# A nanobody against a DUF192 domain: reading the interface

The nanobody studied here covers a patch of its target made of a helical stretch rich in phenylalanine and methionine, an exposed strand edge, and the neighboring loops. The target is a DUF192 domain-containing protein from unclassified Chloroflexota, possibly just one domain of that protein. All structures and changes in binding described here are a computer model's predictions, not laboratory observations.

Target sequence: MAGHPLAIRNTTRDTTVAGRVTSARNFWTSFRGLMGRASIDPDEGLWMPGVTSIHMFFMRFPIDCAFLGSEAPDGTRPVIAVRHRLPPWIGLVWTVRGARGVLELAPGTLERSGTQVGDRLAFVDARRSGE

Starting nanobody: QVQLQESGGGLVQAGGSLRLSCAASGRTFGLYPMGWFRQAPGKEREFVATVSAFGILTVYADFVKGRFTLSRDNAKNMVYLQMNSLKPEDTAVYYCGAGGGHTIATYPEGYDYWGQGTQVTVSS

Co-folded model of the target and the binder:
């Protein structure tokens, strides 16, 4: 039942967004999400399918977020919306039309990877992302 | 672990009202985002309304257009969906779901616990 480790590639920019991404589809391990944690590692991410809104109440650190659309036949998803350094406690993203899930990332990750609305992201096996 | 039980469904004439209830078991009910979805025969489960943990944020599907009101009573471990001005197209099995974390999901994949469903039938 343990999910395979994932990496997220920005195929539009040819960059790696995050190399250690957990999918929330294994819910018990993601039930707590990032709530209750003091920090998030720079290469870490959380993919939460089905999510279209976020509130940051009870969060202890800021995050970057990418809301992604439906998976295309080539396995990539479009970036529908981004938020940089969504602040703890007061951060809020209203329902993002077109989103089919959210990728939560360390603050600064979207800037470093060059990820923007309209880019295409691929979910790949983390053991092979360095190839 | 959360167990969910829906009630309040039934047969009602168009224009009428029903109040659906979802009783939740478990100690940390207030920590779960809670949502209502519906499924008509031959269709996929469709988002209706959801409320975040602690009631901070409530989201409704566009088709609701102010006809339904979602509320939660954490003291009683209950979530309510007040449905007014019902239309025949509201006919479906309504499901209560519980998610996790600080998020609001409007697709079924974001919910881990589900009730058995309650039938709502709106006659013309």
């Amino acid at each position: 039942m343990a999910g395979h480790p994932l990496a997220i590639r920005n195929t539009t920019r040819d960059t790696t967004v995050a190399g250690r991404v957990t999918s929330a589809r294994n819910f018990w391990t993601s039930f707590r999400g990032l709530m209750g944690r003091a920090s998030i590692d720079p290469d870490e991410g959380l993919w939460m399918p089905g999510v279209t809104s976020i509130h940051m109440f009870f969060m202890r650190f800021p995050i970057d977020c990418a809301f992604l659309g439906s998976e295309a036949p080539d396995g990539t998803r479009p970036v529908i919306a981004v938020r940089h350094r969504l602040p703890p406690w007061i951060g809020l993203v209203w329902t993002v039309r077109g989103a089919r899930g959210v990728l939560e990332l360390a603050p600064g990750t979207l800037e470093r990877s060059g990820t923007q609305v309209g880019d295409r992201l691929a979910f790949v096996d983390a053991r092979r992302s360095g190839e | 672990q959360v167990q969910l039980q829906e009630s309040g469904g039934g047969l009602v004439q168009a224009g009428g009202s029903l109040r659906l209830s979802c009783a939740a078991s478990g100690r940390t009910f207030g920590l779960y985002p809670m949502g209502w979805f519906r499924q008509a025969p031959g269709k996929e489960r469709e988002f209706v309304a959801t409320v975040s943990a602690f009631g901070i944020l409530t989201v409704y599907a566009d088709f609701v257009k102010g006809r339904f009101t979602l509320s939660r009573d954490n003291a009683k471990n209950m979530v309510y969906l007040q449905m007014n001005s019902l239309k025949p197209e509201d006919t479906a099995v309504y499901y209560c779901g519980a998610g996790g974390g600080h998020t609001i999901a409007t697709y079924p994949e974001g919910y881990d616990y589900w009730g058995q469903g309650t039938q709502v039938t709106v006659s013309s």

Numbering runs sequentially along each chain, without an antibody scheme. At the start, the binder's CDR3 pairs backbone to backbone with the target between Gly50 and His55, CDR1 meets target Phe31, and CDR2 lies against target Phe57, Phe58, Leu92 and Trp94. Each round makes one or more substitutions in the binder and is compared with the parent, the best design so far.

## CDR3 along the strand and at its flanks

In round 1, Asp112His is predicted to be beneficial. The binder's aspartate, in CDR3, lies against target Phe27, whereas the histidine only grazes target Ala24, and binder Leu57 loses touch with target Leu92. These contacts do not explain the gain, though removing a negative charge from beside an aromatic ring may help. The variant becomes the parent.

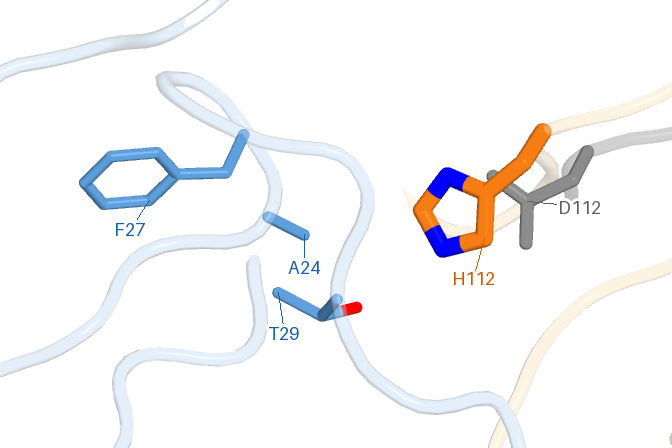
Asp112His near target Ala24, Phe27 and Thr29, with the old side chain in gray, the new one in orange and target residues in blue. In every panel, a dashed line is a polar contact in that particular model; the text follows the consensus of the predictions, so the two can differ.

Round 2, Leu57Val/Thr103Leu/Ile104Leu, ranks far worse, and the model cannot place the binder reliably. In the parent, Leu57 of CDR2 rests on target His55, Thr103 on target Met48 and Val51, and Ile104 hydrogen-bonds through its backbone to target Thr52 and Ser53. Threonine and isoleucine are β-branched and favor extended backbones, so the leucines might weaken this strand pairing. The parent stays.

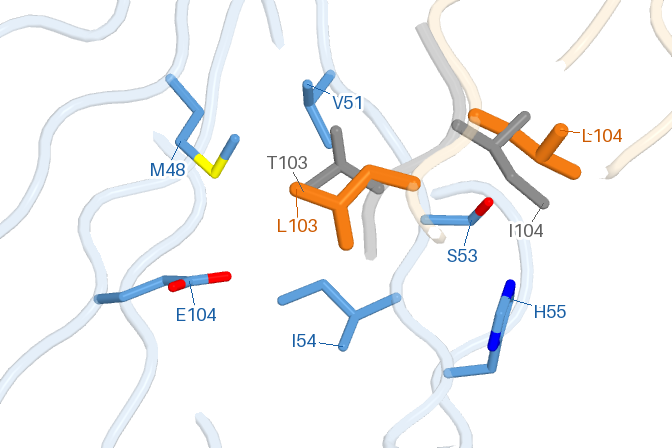
Thr103Leu and Ile104Leu beside target Met48, Val51, Ser53 and Ile54.

Round 3 tests Leu57Phe/His102Gly, which is predicted to be strongly deleterious and gives no dependable complex. Binder His102 normally sits among target Leu34, Met35, His55 and Met59, with hydrogen bonds to His55 and Glu104. Glycine has no side chain to fill that site, a plausible cause, although the bulkier residue at 57 could also interfere.

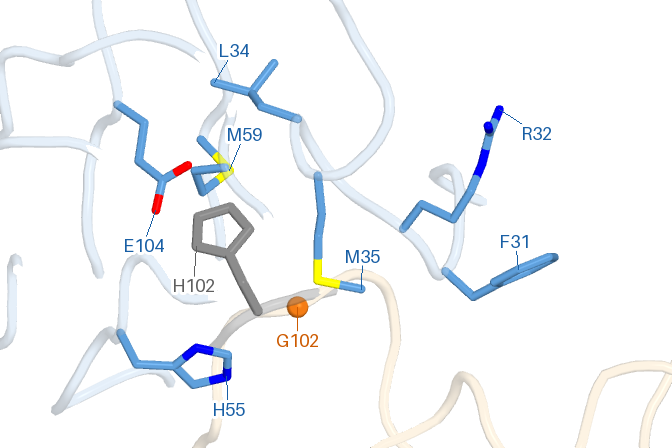
His102Gly, with the variant laid onto the parent's pose, near target Leu34, Met35, His55, Met59 and Glu104.

With Tyr107Trp/Glu109Asp, round 4 ranks better. The binder's tryptophan keeps the tyrosine's backbone bond to target Gly50 and its contact with Arg100, gives up Thr52, and adds a hydrogen bond to the Ala99 backbone. A broad ring bearing an NH donor plausibly suits this spot. The shorter Asp109 stays on target Pro49 but trades a salt bridge with Arg100 for a hydrogen bond to the Gly50 backbone. Binder His112 also gains contacts with target Ala24 and Ser30. Neither substitution can be credited alone, and both are carried forward.

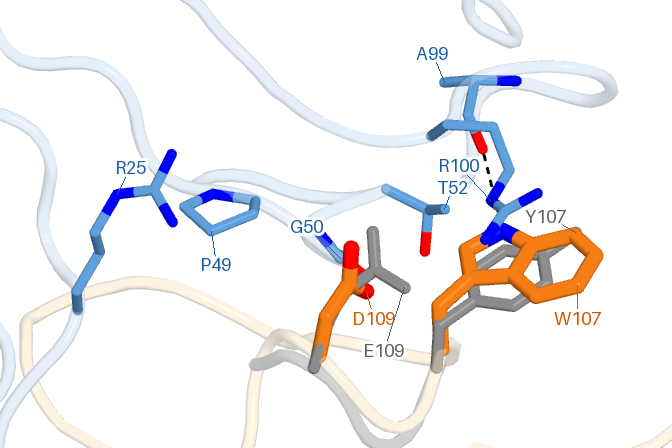
Tyr107Trp and Glu109Asp around target Pro49, Gly50, Thr52, Ala99 and Arg100.

Ile56Asp/Ile104Val/Asp109Glu, in round 5, ranks much worse, leaving the binding pose uncertain. Binder Ile104 and Asp109 lie on target Ser53 and Pro49 respectively, and their substitutions are mild, with Glu109 already present in earlier parents. The likelier culprit is Asp56, which puts a charge where isoleucine gives target Phe57 a nonpolar partner.

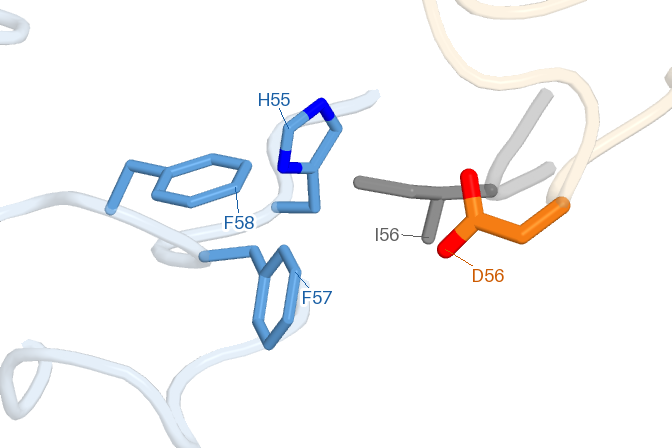
Ile56Asp, with the variant laid onto the parent's pose, near target His55, Phe57 and Phe58.

Round 6 introduces Gly100Thr/His102Ile/Ile104Ser and is predicted to be highly deleterious, again without a trustworthy pose. Binder Gly100 lightly brushes target Ser30, Phe31 and Met48, where a side chain may not fit. Isoleucine at 102 cannot reproduce the histidine's hydrogen bond to target Glu104, and serine offers less surface to target Ser53. Any of these could contribute.

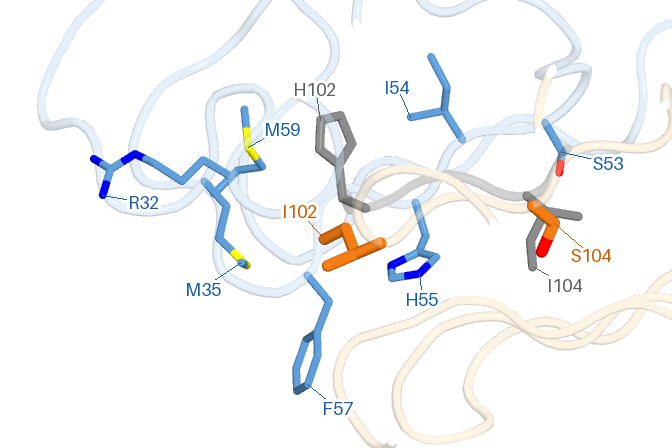
His102Ile and Ile104Ser near target Met35, Ser53, Ile54, His55 and Met59.

## The helical patch and the loop around Gly50

Round 7, Pro33Glu/Ala53Ser/Gly101Met, is predicted to be beneficial. Binder Gly101 makes backbone bonds to target Ser30 and Phe31. Methionine instead lays its side chain against target Phe31 and Met35, and a backbone hydrogen bond now links it to His55. Nearby, the binder's Leu31 and Tyr32 leave target Phe31, and Leu31 and His112 settle on Phe27.

Binder position 33 has no consistent target contact before or after, and the new Ser53 only skims target His55. A flexible hydrophobic chain on a hydrophobic patch is therefore the most plausible source of the gain, though it is not tested alone. All three substitutions enter the parent.

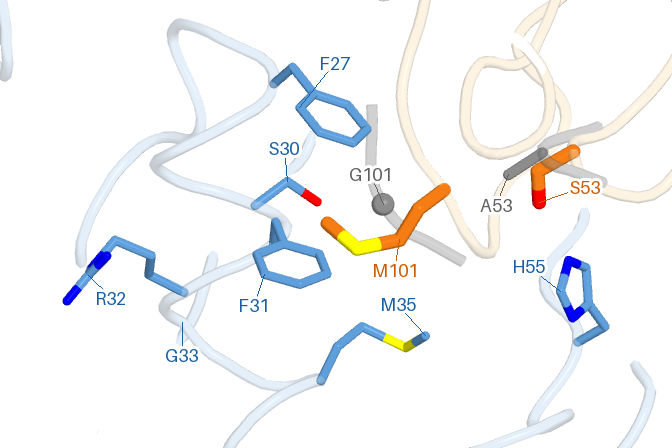
Gly101Met and Ala53Ser near target Ser30, Phe31, Met35 and His55.

Gly99Lys/His102Phe ranks far worse in round 8. Binder position 99 only grazes target Phe27 as either residue. Phe102 keeps the backbone pairing with target His55, but shifts from Met48 and Ile54 toward Met35 and Phe58 and loses the hydrogen bond to Glu104. The binder's Met101 and Trp107 also lose their bonds to target His55 and Gly50. This suggests that a ring without the histidine's polar nitrogens is not enough, although the lysine may share the blame.

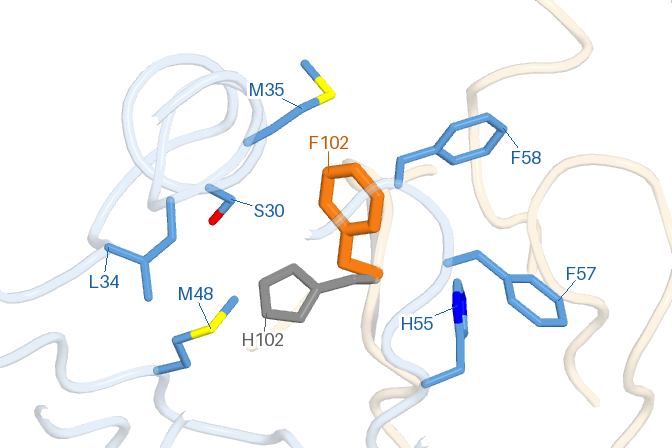
His102Phe among target Met35, Met48, His55 and Phe58.

For round 9, Leu31Phe/Trp107Asp, the prediction is strongly deleterious, with no well-defined complex. Binder Leu31 had rested on target Phe27, and Trp107 on Gly50 and Arg100. An aspartate might seem a natural partner for the arginine, but it gives up the ring's flat surface and its hydrogen-bond donor. The effect of the larger residue at 31 cannot be separated out.

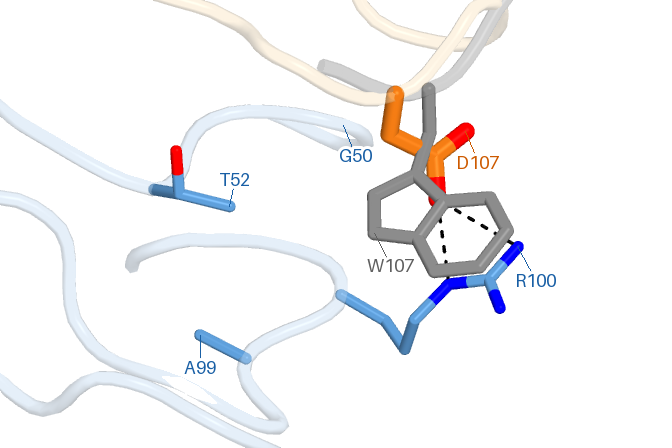
Trp107Asp near target Gly50, Thr52, Ala99 and Arg100.

Round 10 restores three starting residues, Met101Gly/Asp109Glu/His112Asp, and ranks worse. Binder Gly101 retains only light contact with target Phe31 and Met35. Asp112 still meets target Asn26 and Phe27, bonding to the Phe27 backbone, but lacks the histidine's contact and hydrogen bond with Arg25. Glu109 regains its salt bridge to target Arg100, which apparently does not make up for the other changes.

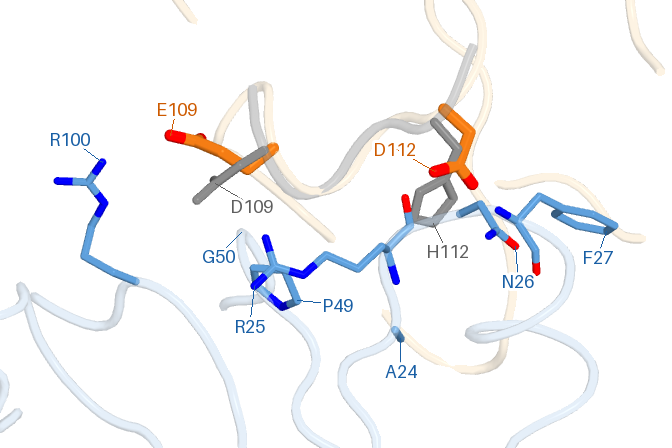
His112Asp and Asp109Glu near target Arg25, Asn26, Phe27, Pro49 and Arg100.

In round 11, the small changes Tyr32Phe/Gly110Ala rank far worse. Binder Phe32 keeps target Phe27 and adds Phe31, while Leu31 moves from the first of these rings to the second. Ala110 presses on target Gly50, which the glycine only brushes. The contacts offer no clear reason for so large a loss; the missing hydroxyl or a strained CDR3 backbone could be responsible.

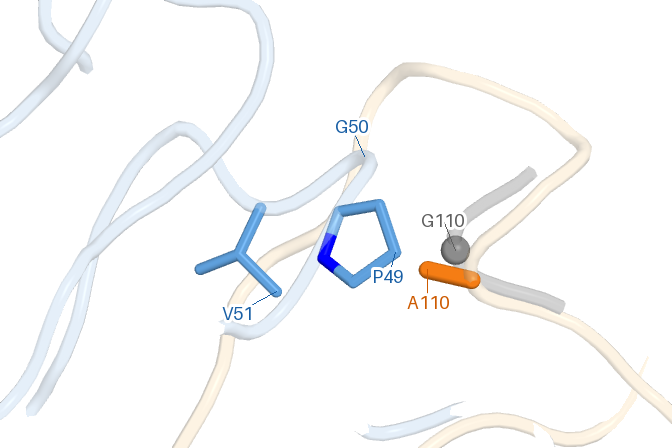
Gly110Ala beside target Pro49, Gly50 and Val51.

Gly100Phe/Gly110Asn, round 12, is predicted to be very deleterious, and the binder finds no reliable position. Both glycines make only faint contact in the parent, Gly100 with target Phe27 and Gly110 with Pro49 and Gly50. Such positions can look like free space, yet glycine may be there because it permits a tight approach or an unusual backbone turn.

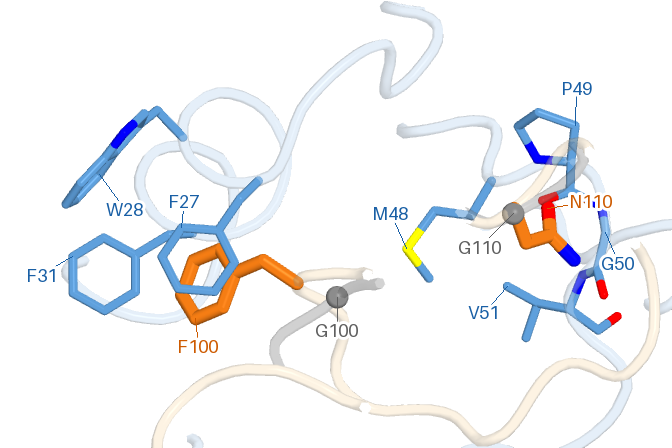
Gly100Phe and Gly110Asn, with the variant laid onto the parent's pose, near target Phe27, Phe31, Pro49 and Gly50.

Round 13 pairs Thr103Ser with Gly110Asp and ranks much worse, with no credible pose. Serine lacks the methyl group that binder Thr103 can offer target Met48 and Val51. Aspartate at 110 brings bulk and charge close to target Pro49 and Gly50, directly beside the binder's own Asp109. Either could unsettle the loop.

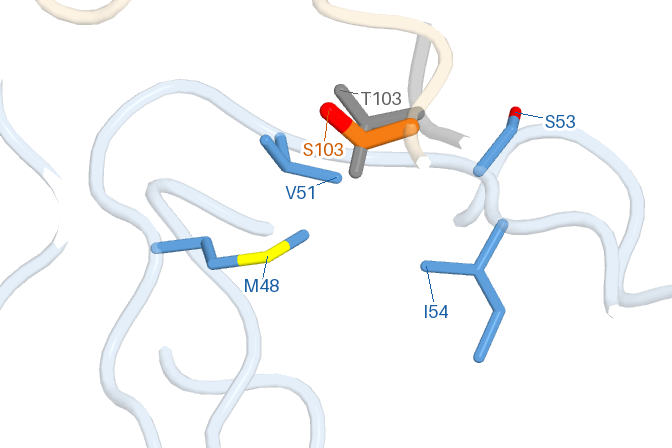
Thr103Ser near target Met48, Val51, Ser53 and Ile54.

## CDR2 on the aromatic residues, and CDR3 alongside

Leu57Ile/Gly110Lys is predicted to be strongly deleterious in round 14, and the complex is left undefined. Binder Leu57 lies against target His55 and Trp94, where isoleucine would keep the chemistry but alter the shape. Position 110, beside target Pro49 and Gly50, has now accompanied large losses with small, polar, acidic and basic side chains. That points toward a need for glycine, though it is never changed alone.

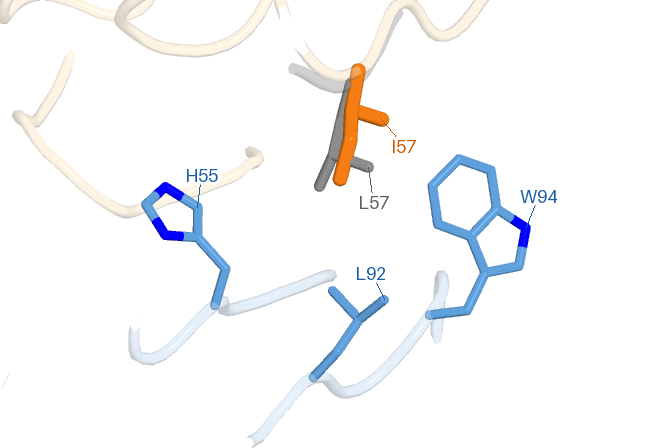
Leu57Ile, with the variant laid onto the parent's pose, near target His55, Leu92 and Trp94.

Round 15, Phe54Trp/Gly99Tyr/Ile104Tyr, ranks far worse and yields no convincing pose. In the parent, Phe54 meets target Phe58, Gly99 just reaches Phe27, and Ile104 pairs with the strand at Thr52 and Ser53. Each substitution adds aromatic bulk, so crowding is a reasonable guess, but its location is unknown.

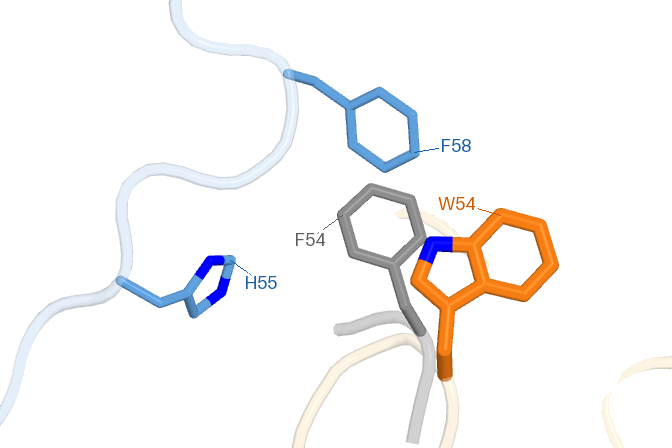
Phe54Trp, with the variant laid onto the parent's pose, beside target His55 and Phe58.

The prediction for round 16, Tyr32Arg/Val59Ala/Thr103Tyr, is highly deleterious. Binder Arg32 keeps target Phe27 and adds Phe31. Tyr103 keeps target Met48 and Val51, adds Ile54, and bonds to the Ser30 backbone. Against this, Ala59 loses the valine's contact with target Trp94, and binder Leu31 and His112 both leave Phe27. The new contacts seem to come at the expense of the existing fit.

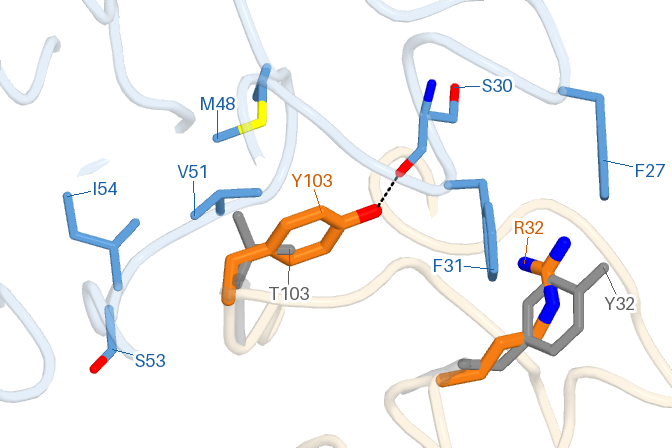
Thr103Tyr and Tyr32Arg near target Phe27, Ser30, Phe31, Met48, Val51 and Ile54.

Round 17, Phe54Tyr/Thr58Asn/Thr103Arg, ranks worse. Binder Tyr54 stays on target Phe58, while Asn58 loses the threonine's faint contact with Trp94. Arg103 retains target Met48 and Val51, reaches Ile54, bonds to the His55 backbone and forms a salt bridge with Glu104. However, binder Met101 loses its bond to target His55, and His102 no longer pairs with it backbone to backbone. The long arginine may be disrupting its neighbors' hydrogen bonds.

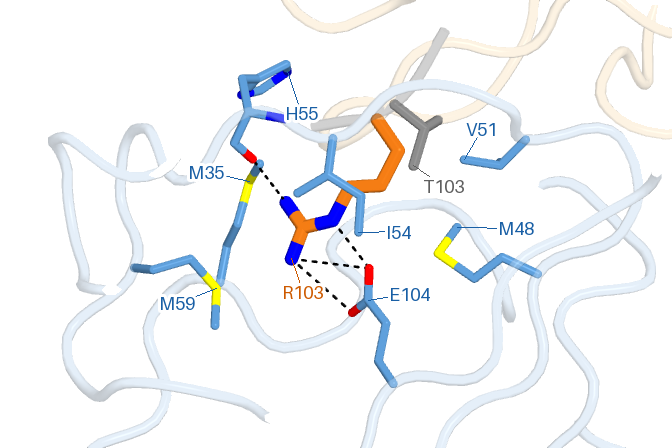
Thr103Arg among target Met48, Val51, Ile54, His55 and Glu104.

In round 18, Trp107Glu is predicted to be strongly deleterious, and no reliable pose remains. This single substitution removes the binder's ring from target Gly50 and Arg100, along with a donor for the Ala99 backbone. Since tyrosine and tryptophan both support a modelled complex and neither acidic variant does, the site appears to want an aromatic surface more than a countercharge.

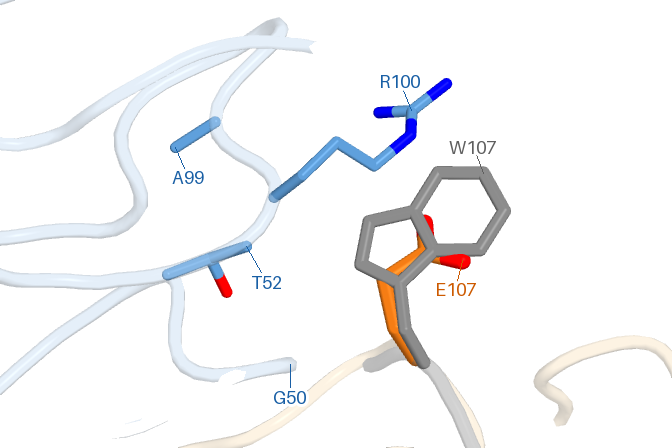
Trp107Glu near target Gly50, Thr52, Ala99 and Arg100.

## The interface as a whole

The best design is the parent from round 7, carrying Pro33Glu/Ala53Ser/Gly101Met/Tyr107Trp/Glu109Asp/Asp112His. It ranks far better than the start, and its interface is predicted with confidence.

Final nanobody: QVQLQESGGGLVQAGGSLRLSCAASGRTFGLYEMGWFRQAPGKEREFVATVSSFGILTVYADFVKGRFTLSRDNAKNMVYLQMNSLKPEDTAVYYCGAGGMHTIATWPDGYHYWGQGTQVTVSS

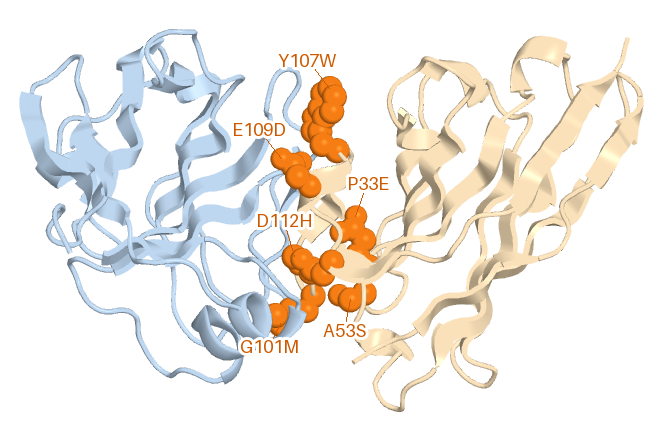
The whole final complex, with the target in pale blue, the binder in pale orange and side chains that differ from the start as orange spheres.

The predictions favor a CDR3 that pairs its backbone with the target from Gly50 to His55. Along it, they favor a hydrophobic Met101 on target Phe31 and Met35, His102 hydrogen-bonded to target Glu104, and compact, β-branched Thr103 and Ile104 on the strand. At its flanks, they favor an aromatic residue at binder position 107 against target Arg100, with tryptophan and Asp109 the best combination tried, and histidine over aspartate at 112 near target Arg25 and Phe27.

The other loops supply largely nonpolar contacts: binder Leu31 and Tyr32 on target Phe27, Phe54 on Phe58, Ile56 on Phe57, and Leu57 and Val59 on Trp94.

The predictions disfavor acidic residues at binder position 107 and, less certainly, at 56, as well as side chains in place of Gly99, Gly100 or Gly110, and added salt bridges that cost backbone pairing. Only the preferences at 107 and 112 are supported by single substitutions; the rest are inferred from combined changes and modelled contacts.